# Designing a nanobody against ribosomal protein uS8c

The target is small ribosomal subunit protein uS8c from Pyropia yezoensis: MVVNDTIADMLTRIRNANLARHQIVQVPATKMTCNMATVLKEEGFVQNFEQMGEGIETHLMISLKYNGKNRQPVITALKRISKPGLRVYANHKELPRVLGGLGIALISTSRGVMTDRQARHDGLGGEILCYIW

The starting nanobody is: QLQLVESGGGLVQPGGSLRLSCEASGFTVRINDMYWYRQAPGKQRELVAFILDDGEIGYADSVKGRFTISRDNAKNTVYLQMNSLRPEDTAIYYCVTLQSRGREVPLYWGKGTPVTVSS

A model of the two together, with the target as the first chain:
């Protein structure tokens, strides 16, 4: 089966794992999913991740993060923005600010995947991949 | 301008059913992600169910199998059918969406509709 939107697939897997309170979620490893996972870890939305396997069987094991005694997911929600067939871009002056900065937007720029805050700081625009909060 | 109005809450006995409605104005539910959240007394708001713009649906484990989210695009309305209700489902239920406003991307919350499940 061919996955037409690997980013949407990653977001769906994380969302479902959080709803189920799973400790780890597995996603196919691509350059994009690895780059996204790196930003999620740096921003504190996930605990850690490891790349496993080799070649086409490479996947990420992402350790999900929970708060408090109720084990509320740190990631409250994820929303896919730019999609195949309807790409969404912004220049550095028009980058979105999610929940006043409490969330992030992942931006694919010429220098890689980064948050809206970092892209704005670096004067870069790009493709708006998703919102996370 | 943008409004979410929930209705259908009330008092019900354990094992009962309620159907919540969220009527939207100022945007189209068909092309937006829609969420149901709830907040029990003394607890944080928690996600209950969602229906995304592509039709993907999900539920929190605590309600899976008992609650069903749906939408009626002609009425611009999202529903939450709640069956086999339990006392722990007692909460204020909110309809939620994310909408851009210029550069800002806030969450929009409805007023909430209270649900009480008690014998």
């Amino acid at each position: 089966m061919v996955v037409n939107d690997t980013i949407a697939d990653m977001l769906t897997r994380i969302r479902n794992a959080n709803l189920a309170r799973h400790q780890i979620v597995q996603v196919p490893a691509t350059k994009m999913t690895c780059n996204m996972a790196t930003v999620l870890k740096e921003e504190g939305f996930v605990q850690n991740f490891e790349q496993m396997g080799e070649g086409i069987e490479t996947h990420l094991m992402i350790s999900l993060k929970y708060n408090g005694k109720n084990r509320q997911p740190v990631i409250t929600a994820l929303k896919r923005i730019s999609k195949p067939g309807l790409r969404v871009y912004a220049n550095h002056k028009e980058l979105p600010r999610v929940l006043g900065g409490l969330g992030i937007a992942l931006i694919s720029t010429s220098r890689g995947v980064m948050t809206d805050r970092q892209a704005r700081h670096d004067g870069l625009g790009g493709e708006i991949l998703c919102y996370i909060w | 301008q943008l409004q979410l109005v929930e209705s259908g809450g009330g008092l019900v006995q354990p094992g009962g059913s309620l159907r919540l409605s969220c009527e939207a104005s100022g945007f189209t539910v068909r092309i937006n992600d829609m969420y149901w959240y709830r907040q029990a007394p003394g607890k944080q708001r928690e996600l209950v169910a969602f229906i995304l713009d592509d039709g993907e649906i999900g539920y929190a484990d605590s309600v899976k199998g008992r609650f069903t989210i749906s939408r009626d695009n002609a009425k611009n309305t999202v529903y939450l059918q709640m069956n086999s209700l339990r006392p722990e489902d007692t909460a204020i239920y909110y309809c939620v969406t994310l909408q851009s406003r210029g550069r800002e991307v806030p969450l929009y919350w409805g007023k909430g509709t209270p649900v009480t499940v008690s014998s």

The site on the target spans a helix bearing Thr12, Arg15, Leu19 and Ala20, strands presenting Thr76, Ala77, Lys79, Tyr131 and Trp133, and a mostly looped stretch from Lys93 to Gly100. It mixes positive charges with hydrophobic patches and exposed backbone. Residues are numbered sequentially along each chain, without an antibody numbering scheme.

All structures and binding outcomes here are computed, not measured. Each candidate is compared with its parent, the best design so far.

## 1. Y59I

Problem: The binder's Tyr59, in CDR2, only grazes target Leu19. Does Y59I improve the interface?

Solution: Yes, predicted binding improves, and this candidate becomes the parent. Ile59 also just brushes Leu19, while binder Tyr35 now rests on target Ala77. The benefit may therefore be indirect.

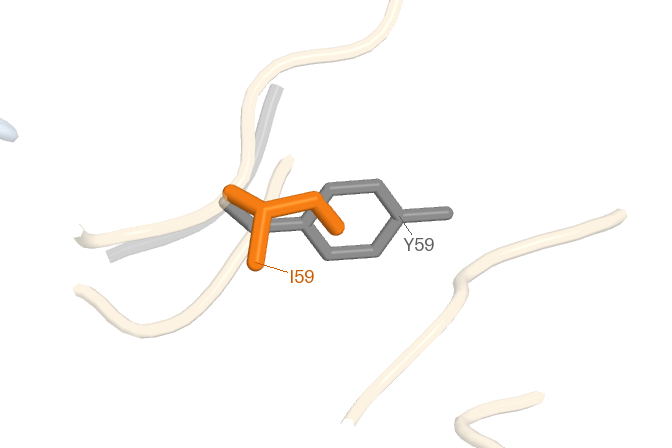
Y59I, with the old side chain gray and the new one orange; target residues, blue in close-ups, are too distant to appear here. These views use one predicted model apiece and draw its polar contacts as dashes; the text follows the consensus of the predictions, so the two can differ.

## 2. I31D

Problem: The binder's Ile31, in CDR1, has no lasting contact with the target. Which direction does binding move with I31D?

Solution: Upward, in the prediction, so the mutation is kept. Asp31 makes no stable contact either, leaving the gain without a direct explanation. A negative charge may suit this basic site at a distance.

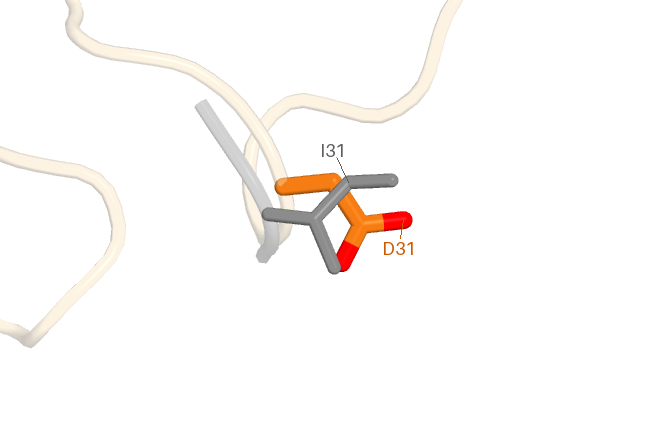
I31D, with no target residue near enough to draw.

## 3. F50I, E56N and L107W

Problem: In CDR2, Phe50 lies against target Arg15 and Leu19, while Glu56 hydrogen-bonds to target Thr12 and forms a salt bridge with Arg15. In CDR3, Leu107 sits on target Leu99 and Trp133. Should we expect F50I, E56N and L107W to improve the binder?

Solution: No, expect a steep decline. The parent stays. The candidate cannot be placed reliably on the target. Lost charge pairing or crowding by tryptophan could contribute, but the three effects cannot be separated.

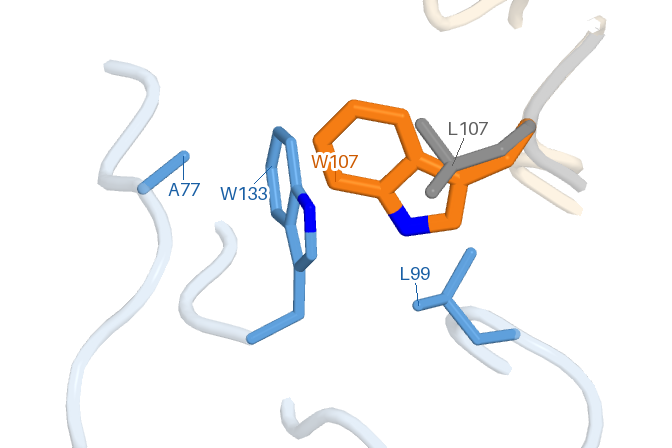
L107W, overlaid on the parent's pose, with target Ala77, Leu99 and Trp133.

## 4. G58M

Problem: Gly58, in CDR2, makes only glancing contact with target Leu19. How would you characterise the outcome of G58M?

Solution: Predicted binding is severely impaired, and glycine stays. No dependable binding arrangement emerges. Glycine takes little space and allows unusual backbone angles, so methionine may crowd its surroundings or distort the chain.

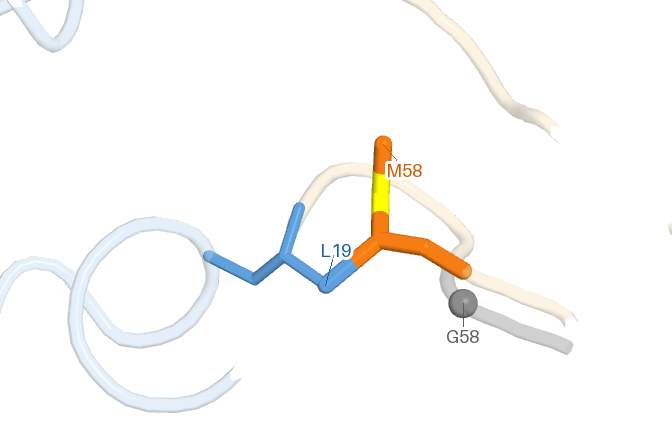
G58M beside target Leu19.

## 5. S100M

Problem: Ser100, in CDR3, lightly brushes target Tyr131. Does S100M leave affinity intact?

Solution: No, predicted affinity drops sharply, and the mutation is discarded. Met100 settles against Tyr131, while binder Leu98 loses its contact with that ring. The longer side chain may disturb how CDR3 sits, although this exchange alone hardly explains so large a loss.

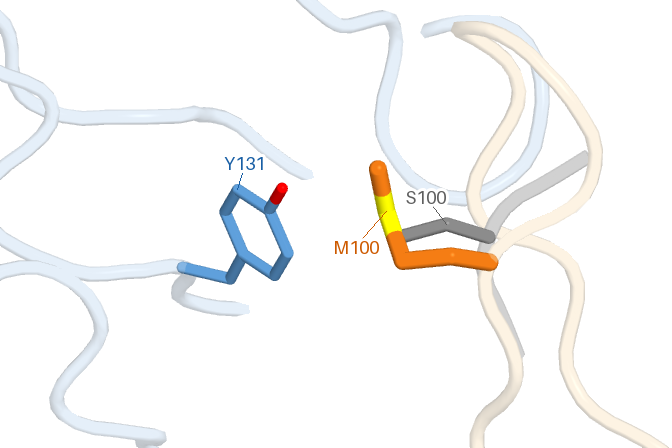
S100M beside target Tyr131.

## 6. F50H, I59E and P106A

Problem: Binder Phe50 covers target Arg15 and Leu19, binder Ile59 skims Leu19, and Pro106 in CDR3 skims target Leu99. If F50H, I59E and P106A were the only differences from the parent, would binding remain the same?

Solution: No, it is predicted to increase, and all three carry forward. His50 retains only the Arg15 contact, while Glu59 and Ala106 remain peripheral. Binder Tyr35, Asp53 and Glu56 lose their respective interactions with target Ala77, Lys83 and Thr12, so the contacts do not explain the gain. Greater polarity in CDR2 may suit this charged surface, but this candidate credits no single mutation.

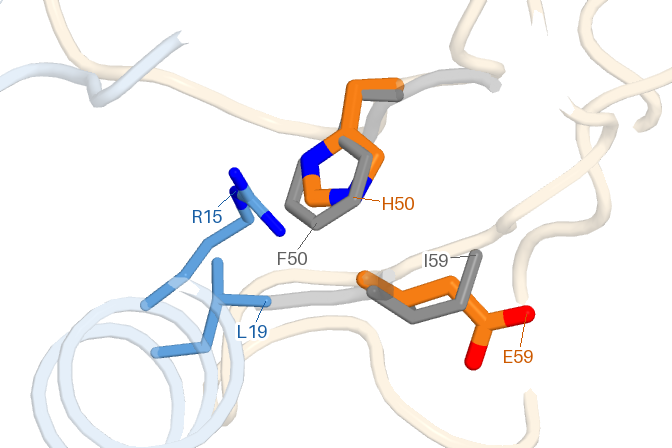
F50H and I59E with target Arg15 and Leu19.

## 7. L107Y

Problem: Binder Leu107 nestles against target Leu99 and Trp133. Does L107Y improve complementarity?

Solution: No, modelled binding worsens greatly, and leucine stays. The candidate has no convincing docked position. Since this mutation comes alone, it marks position 107 as sensitive. The hydrophobic patch probably fits leucine better than a larger, rigid ring with a polar tip.

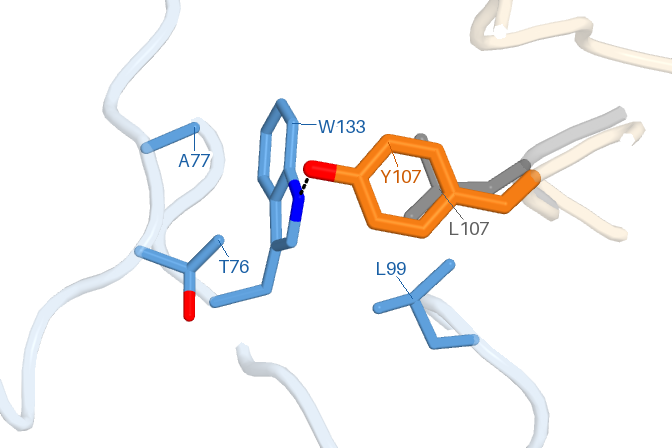
L107Y with target Thr76, Ala77, Leu99 and Trp133.

## 8. H50F

Problem: Binder His50 leans on target Arg15. Which way does binding move with the reversion H50F?

Solution: Downward, by prediction, so histidine remains. Phe50 touches Arg15 and regains target Leu19. However, binder Leu52 loses its contact with Arg15, and binder Asp61 loses its backbone hydrogen bond to Leu19. The smaller, more polar histidine may let these neighbors sit better against the helix.

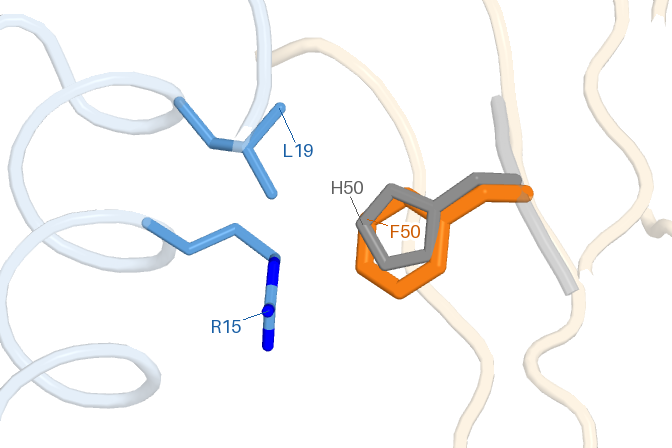
H50F with target Arg15 and Leu19.

## 9. A106L

Problem: Ala106, in CDR3, scarcely reaches target Leu99. If we introduce A106L, should we expect an improvement?

Solution: No, expect no meaningful change. The parent is retained. Leu106 still only grazes Leu99, suggesting that its extra bulk points away from the interface. A new hydrogen bond from binder Glu46 to target Gln72 brings no clear benefit.

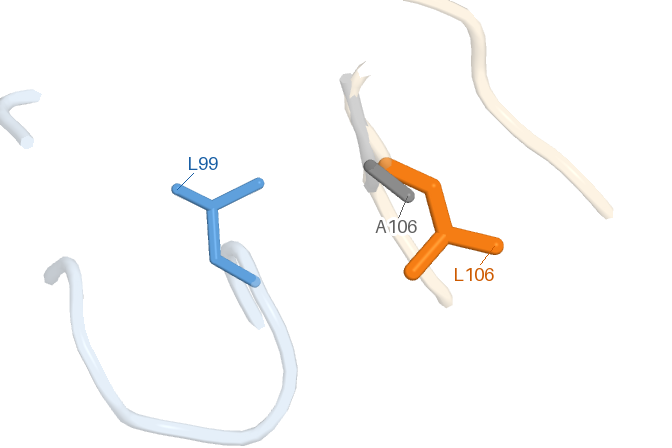
A106L beside target Leu99.

## 10. Y35V, L98Y and V105Q

Problem: Tyr35, in CDR1, brushes target Ala77 and Trp133. In CDR3, Leu98 rests on Trp133, while Val105 contacts target Tyr131 and forms backbone hydrogen bonds with target Arg97 and Leu99. What is the outcome of Y35V, L98Y and V105Q?

Solution: Computed binding is badly impaired, and none is kept. The complex has no trustworthy geometry. Polar glutamine or bulky tyrosine may disrupt the hydrophobic face of CDR3, and shrinking Tyr35 may remove support.

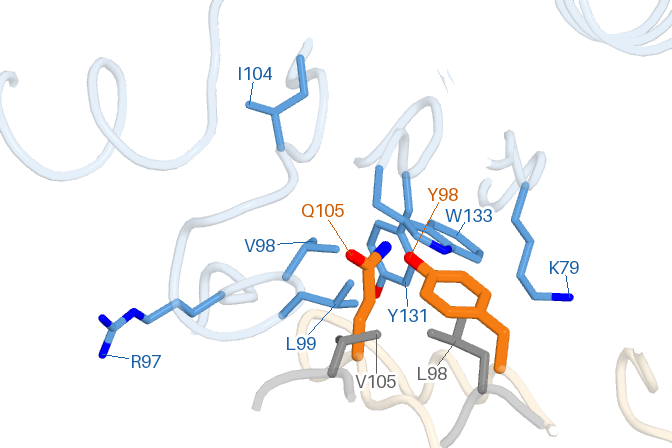
V105Q and L98Y, overlaid on the parent's pose, with target Lys79, Arg97, Val98, Leu99, Ile104, Tyr131 and Trp133.

## 11. L98M, V105L and L107V

Problem: Binder Leu98 and Leu107 share target Trp133, with Leu107 also touching target Leu99. Binder Val105 meets target Tyr131 and pairs with the target loop's backbone. Do L98M, V105L and L107V leave affinity intact?

Solution: No, predicted affinity falls steeply, and the parent stands. No reliable placement is found. All three replacements are hydrophobic, which suggests that length and branching matter somewhere in this cluster.

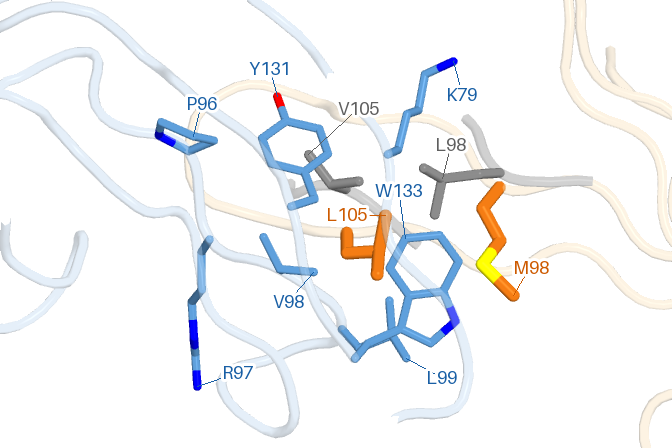
V105L and L98M, overlaid on the parent's pose, with target Lys79, Pro96, Arg97, Val98, Leu99, Tyr131 and Trp133.

## 12. Y35I, L98Y and L107F

Problem: Binder Tyr35 skims target Ala77 and Trp133. Binder Leu98 presses on Trp133, as does Leu107, which also meets target Leu99. With only Y35I, L98Y and L107F, would binding remain the same?

Solution: No, it is predicted to decrease greatly, and the candidate is dropped. Its position on the target is uncertain. Two new rings may crowd Trp133, although losing Tyr35 could also matter.

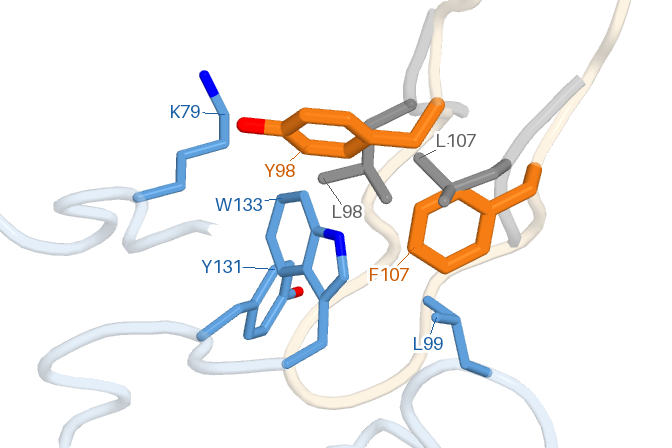
L107F and L98Y, overlaid on the parent's pose, with target Lys79, Leu99, Tyr131 and Trp133.

## 13. H50F, S100E and R101S

Problem: Binder His50 contacts target Arg15, while Ser100 and Arg101 in CDR3 have no consistent partner. Do H50F, S100E and R101S improve complementarity?

Solution: No, predicted binding worsens, and the parent is unchanged. Phe50 adds target Leu19, Glu100 lies against target Tyr131 and hydrogen-bonds to it, and Ser101 stays unengaged. Binder Leu98 gains target Lys79 and Tyr131. H50F is unfavorable alone, so it may account for the decline despite these extra contacts.

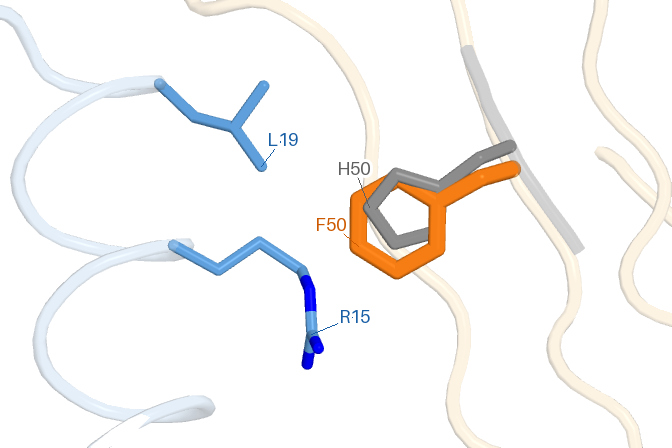
The H50F mutation beside target Arg15 and Leu19.

## 14. E56D

Problem: Glu56, in CDR2, forms a salt bridge with target Arg15. Which direction does binding move with E56D?

Solution: Nowhere; the prediction stays about flat, and glutamate remains. Asp56 preserves the bridge, and binder Leu98 picks up target Lys79. Charge seems to matter more than exact reach here.

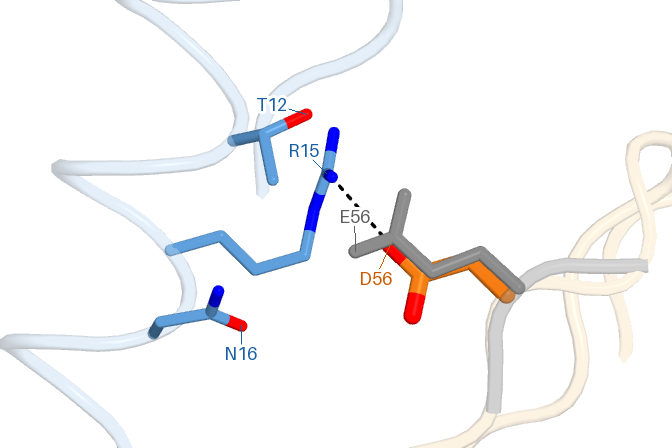
E56D with target Thr12, Arg15 and Asn16.

## 15. H50F, L98I and R103S

Problem: Binder His50 and Leu98 touch target Arg15 and Trp133, respectively. Arg103, in CDR3, lies along target Glu94, hydrogen-bonds to the backbone of target Lys93 and pairs backbones with target Arg97. Should H50F, L98I and R103S improve the binder?

Solution: No, expect a decline. None carries forward. Phe50 adds target Leu19 and Ile98 adds target Lys79, but Ser103 keeps only the Arg97 bond. Binder Asp53 and Glu56 reconnect with target Lys83 and Thr12, while binder Leu52 leaves Arg15. Losing arginine's reach may hurt, though H50F could suffice to explain the result.

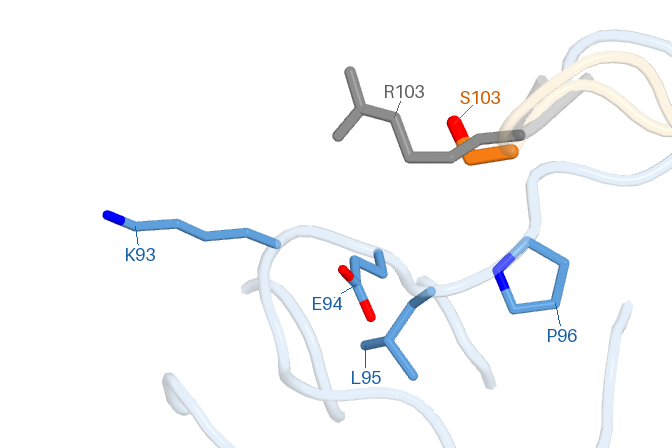
R103S with target Lys93, Glu94, Leu95 and Pro96.

## 16. T28A

Problem: Thr28, in CDR1, makes no persistent target contact. How would you describe the outcome of T28A?

Solution: Predicted binding is essentially unchanged, so threonine stays. Ala28 is equally unengaged, and the position probably lies outside the interface.

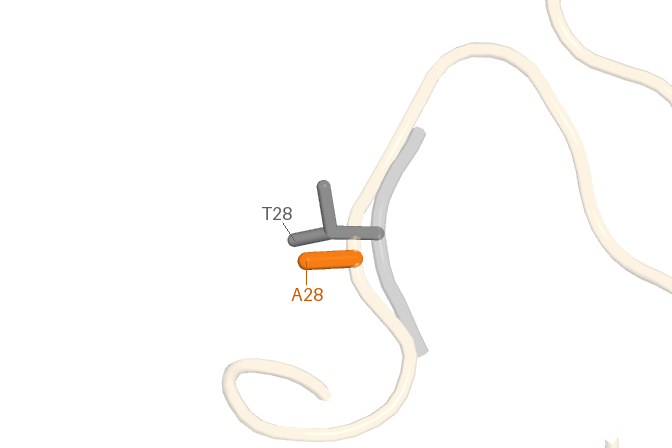
T28A, with no target residue close enough to show.

## 17. D33Y, Y35I and V105E

Problem: In CDR1, Asp33 forms a salt bridge with target Lys79, and Tyr35 grazes target Ala77 and Trp133. Binder Val105 rests on target Tyr131 and bonds to the backbones of target Arg97 and Leu99. Do D33Y, Y35I and V105E leave affinity intact?

Solution: No, predicted affinity plunges, and the parent holds. No credible bound arrangement appears. Removing the partner of Lys79 and putting charge at a hydrophobic contact are both plausible causes, but neither is tested alone.

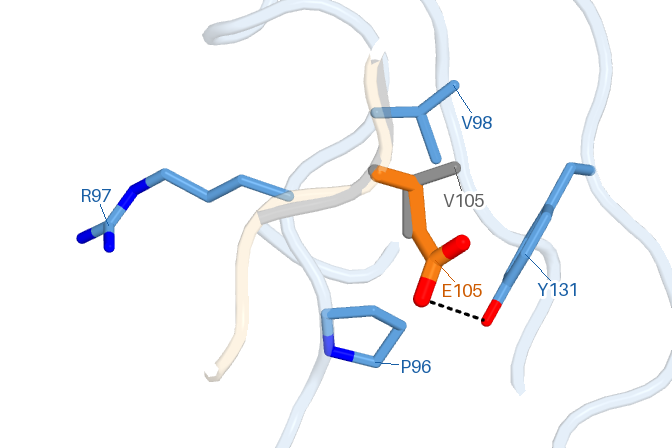
V105E with target Pro96, Arg97, Val98 and Tyr131.

## The resulting design

Candidate 6 is the best overall: QLQLVESGGGLVQPGGSLRLSCEASGFTVRDNDMYWYRQAPGKQRELVAHILDDGEIGEADSVKGRFTISRDNAKNTVYLQMNSLRPEDTAIYYCVTLQSRGREVALYWGKGTPVTVSS

It differs from the start by I31D, F50H, Y59E (by way of isoleucine) and P106A. Its predicted binding is far better, and its interface is modelled with confidence.

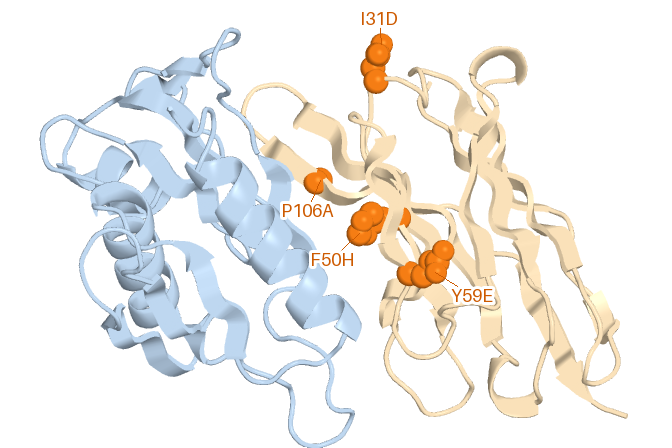
The final complex, with the target pale blue, the binder pale orange and side chains that differ from the start as orange spheres.

## What this target wants

The predictions favor acidic partners for the target's basic residues: binder Asp33 and Asp53 at target Lys79, and glutamate or aspartate at binder position 56 facing target Arg15. Binder His50 and Leu52 also rest against Arg15, and histidine is preferred to phenylalanine at 50. In the framework, Tyr37 meets target Thr76, and Asp61 holds target Leu19 and Ala20.

In CDR3, they favor closely fitting aliphatic side chains: Leu98 on target Trp133, Val105 on target Tyr131, and Leu107 on target Leu99 and Trp133. Binder Arg103 and Val105 fasten this segment to the target loop through backbone hydrogen bonds. The side-chain evidence is firmest for Leu107, since the others change only in combination.

The predictions argue against tyrosine at binder position 107, methionine at 58 or 100, and reshaping several hydrophobic CDR3 contacts at once. Binder positions 28 and 106 look more tolerant, and an added contact does not by itself mean better predicted binding.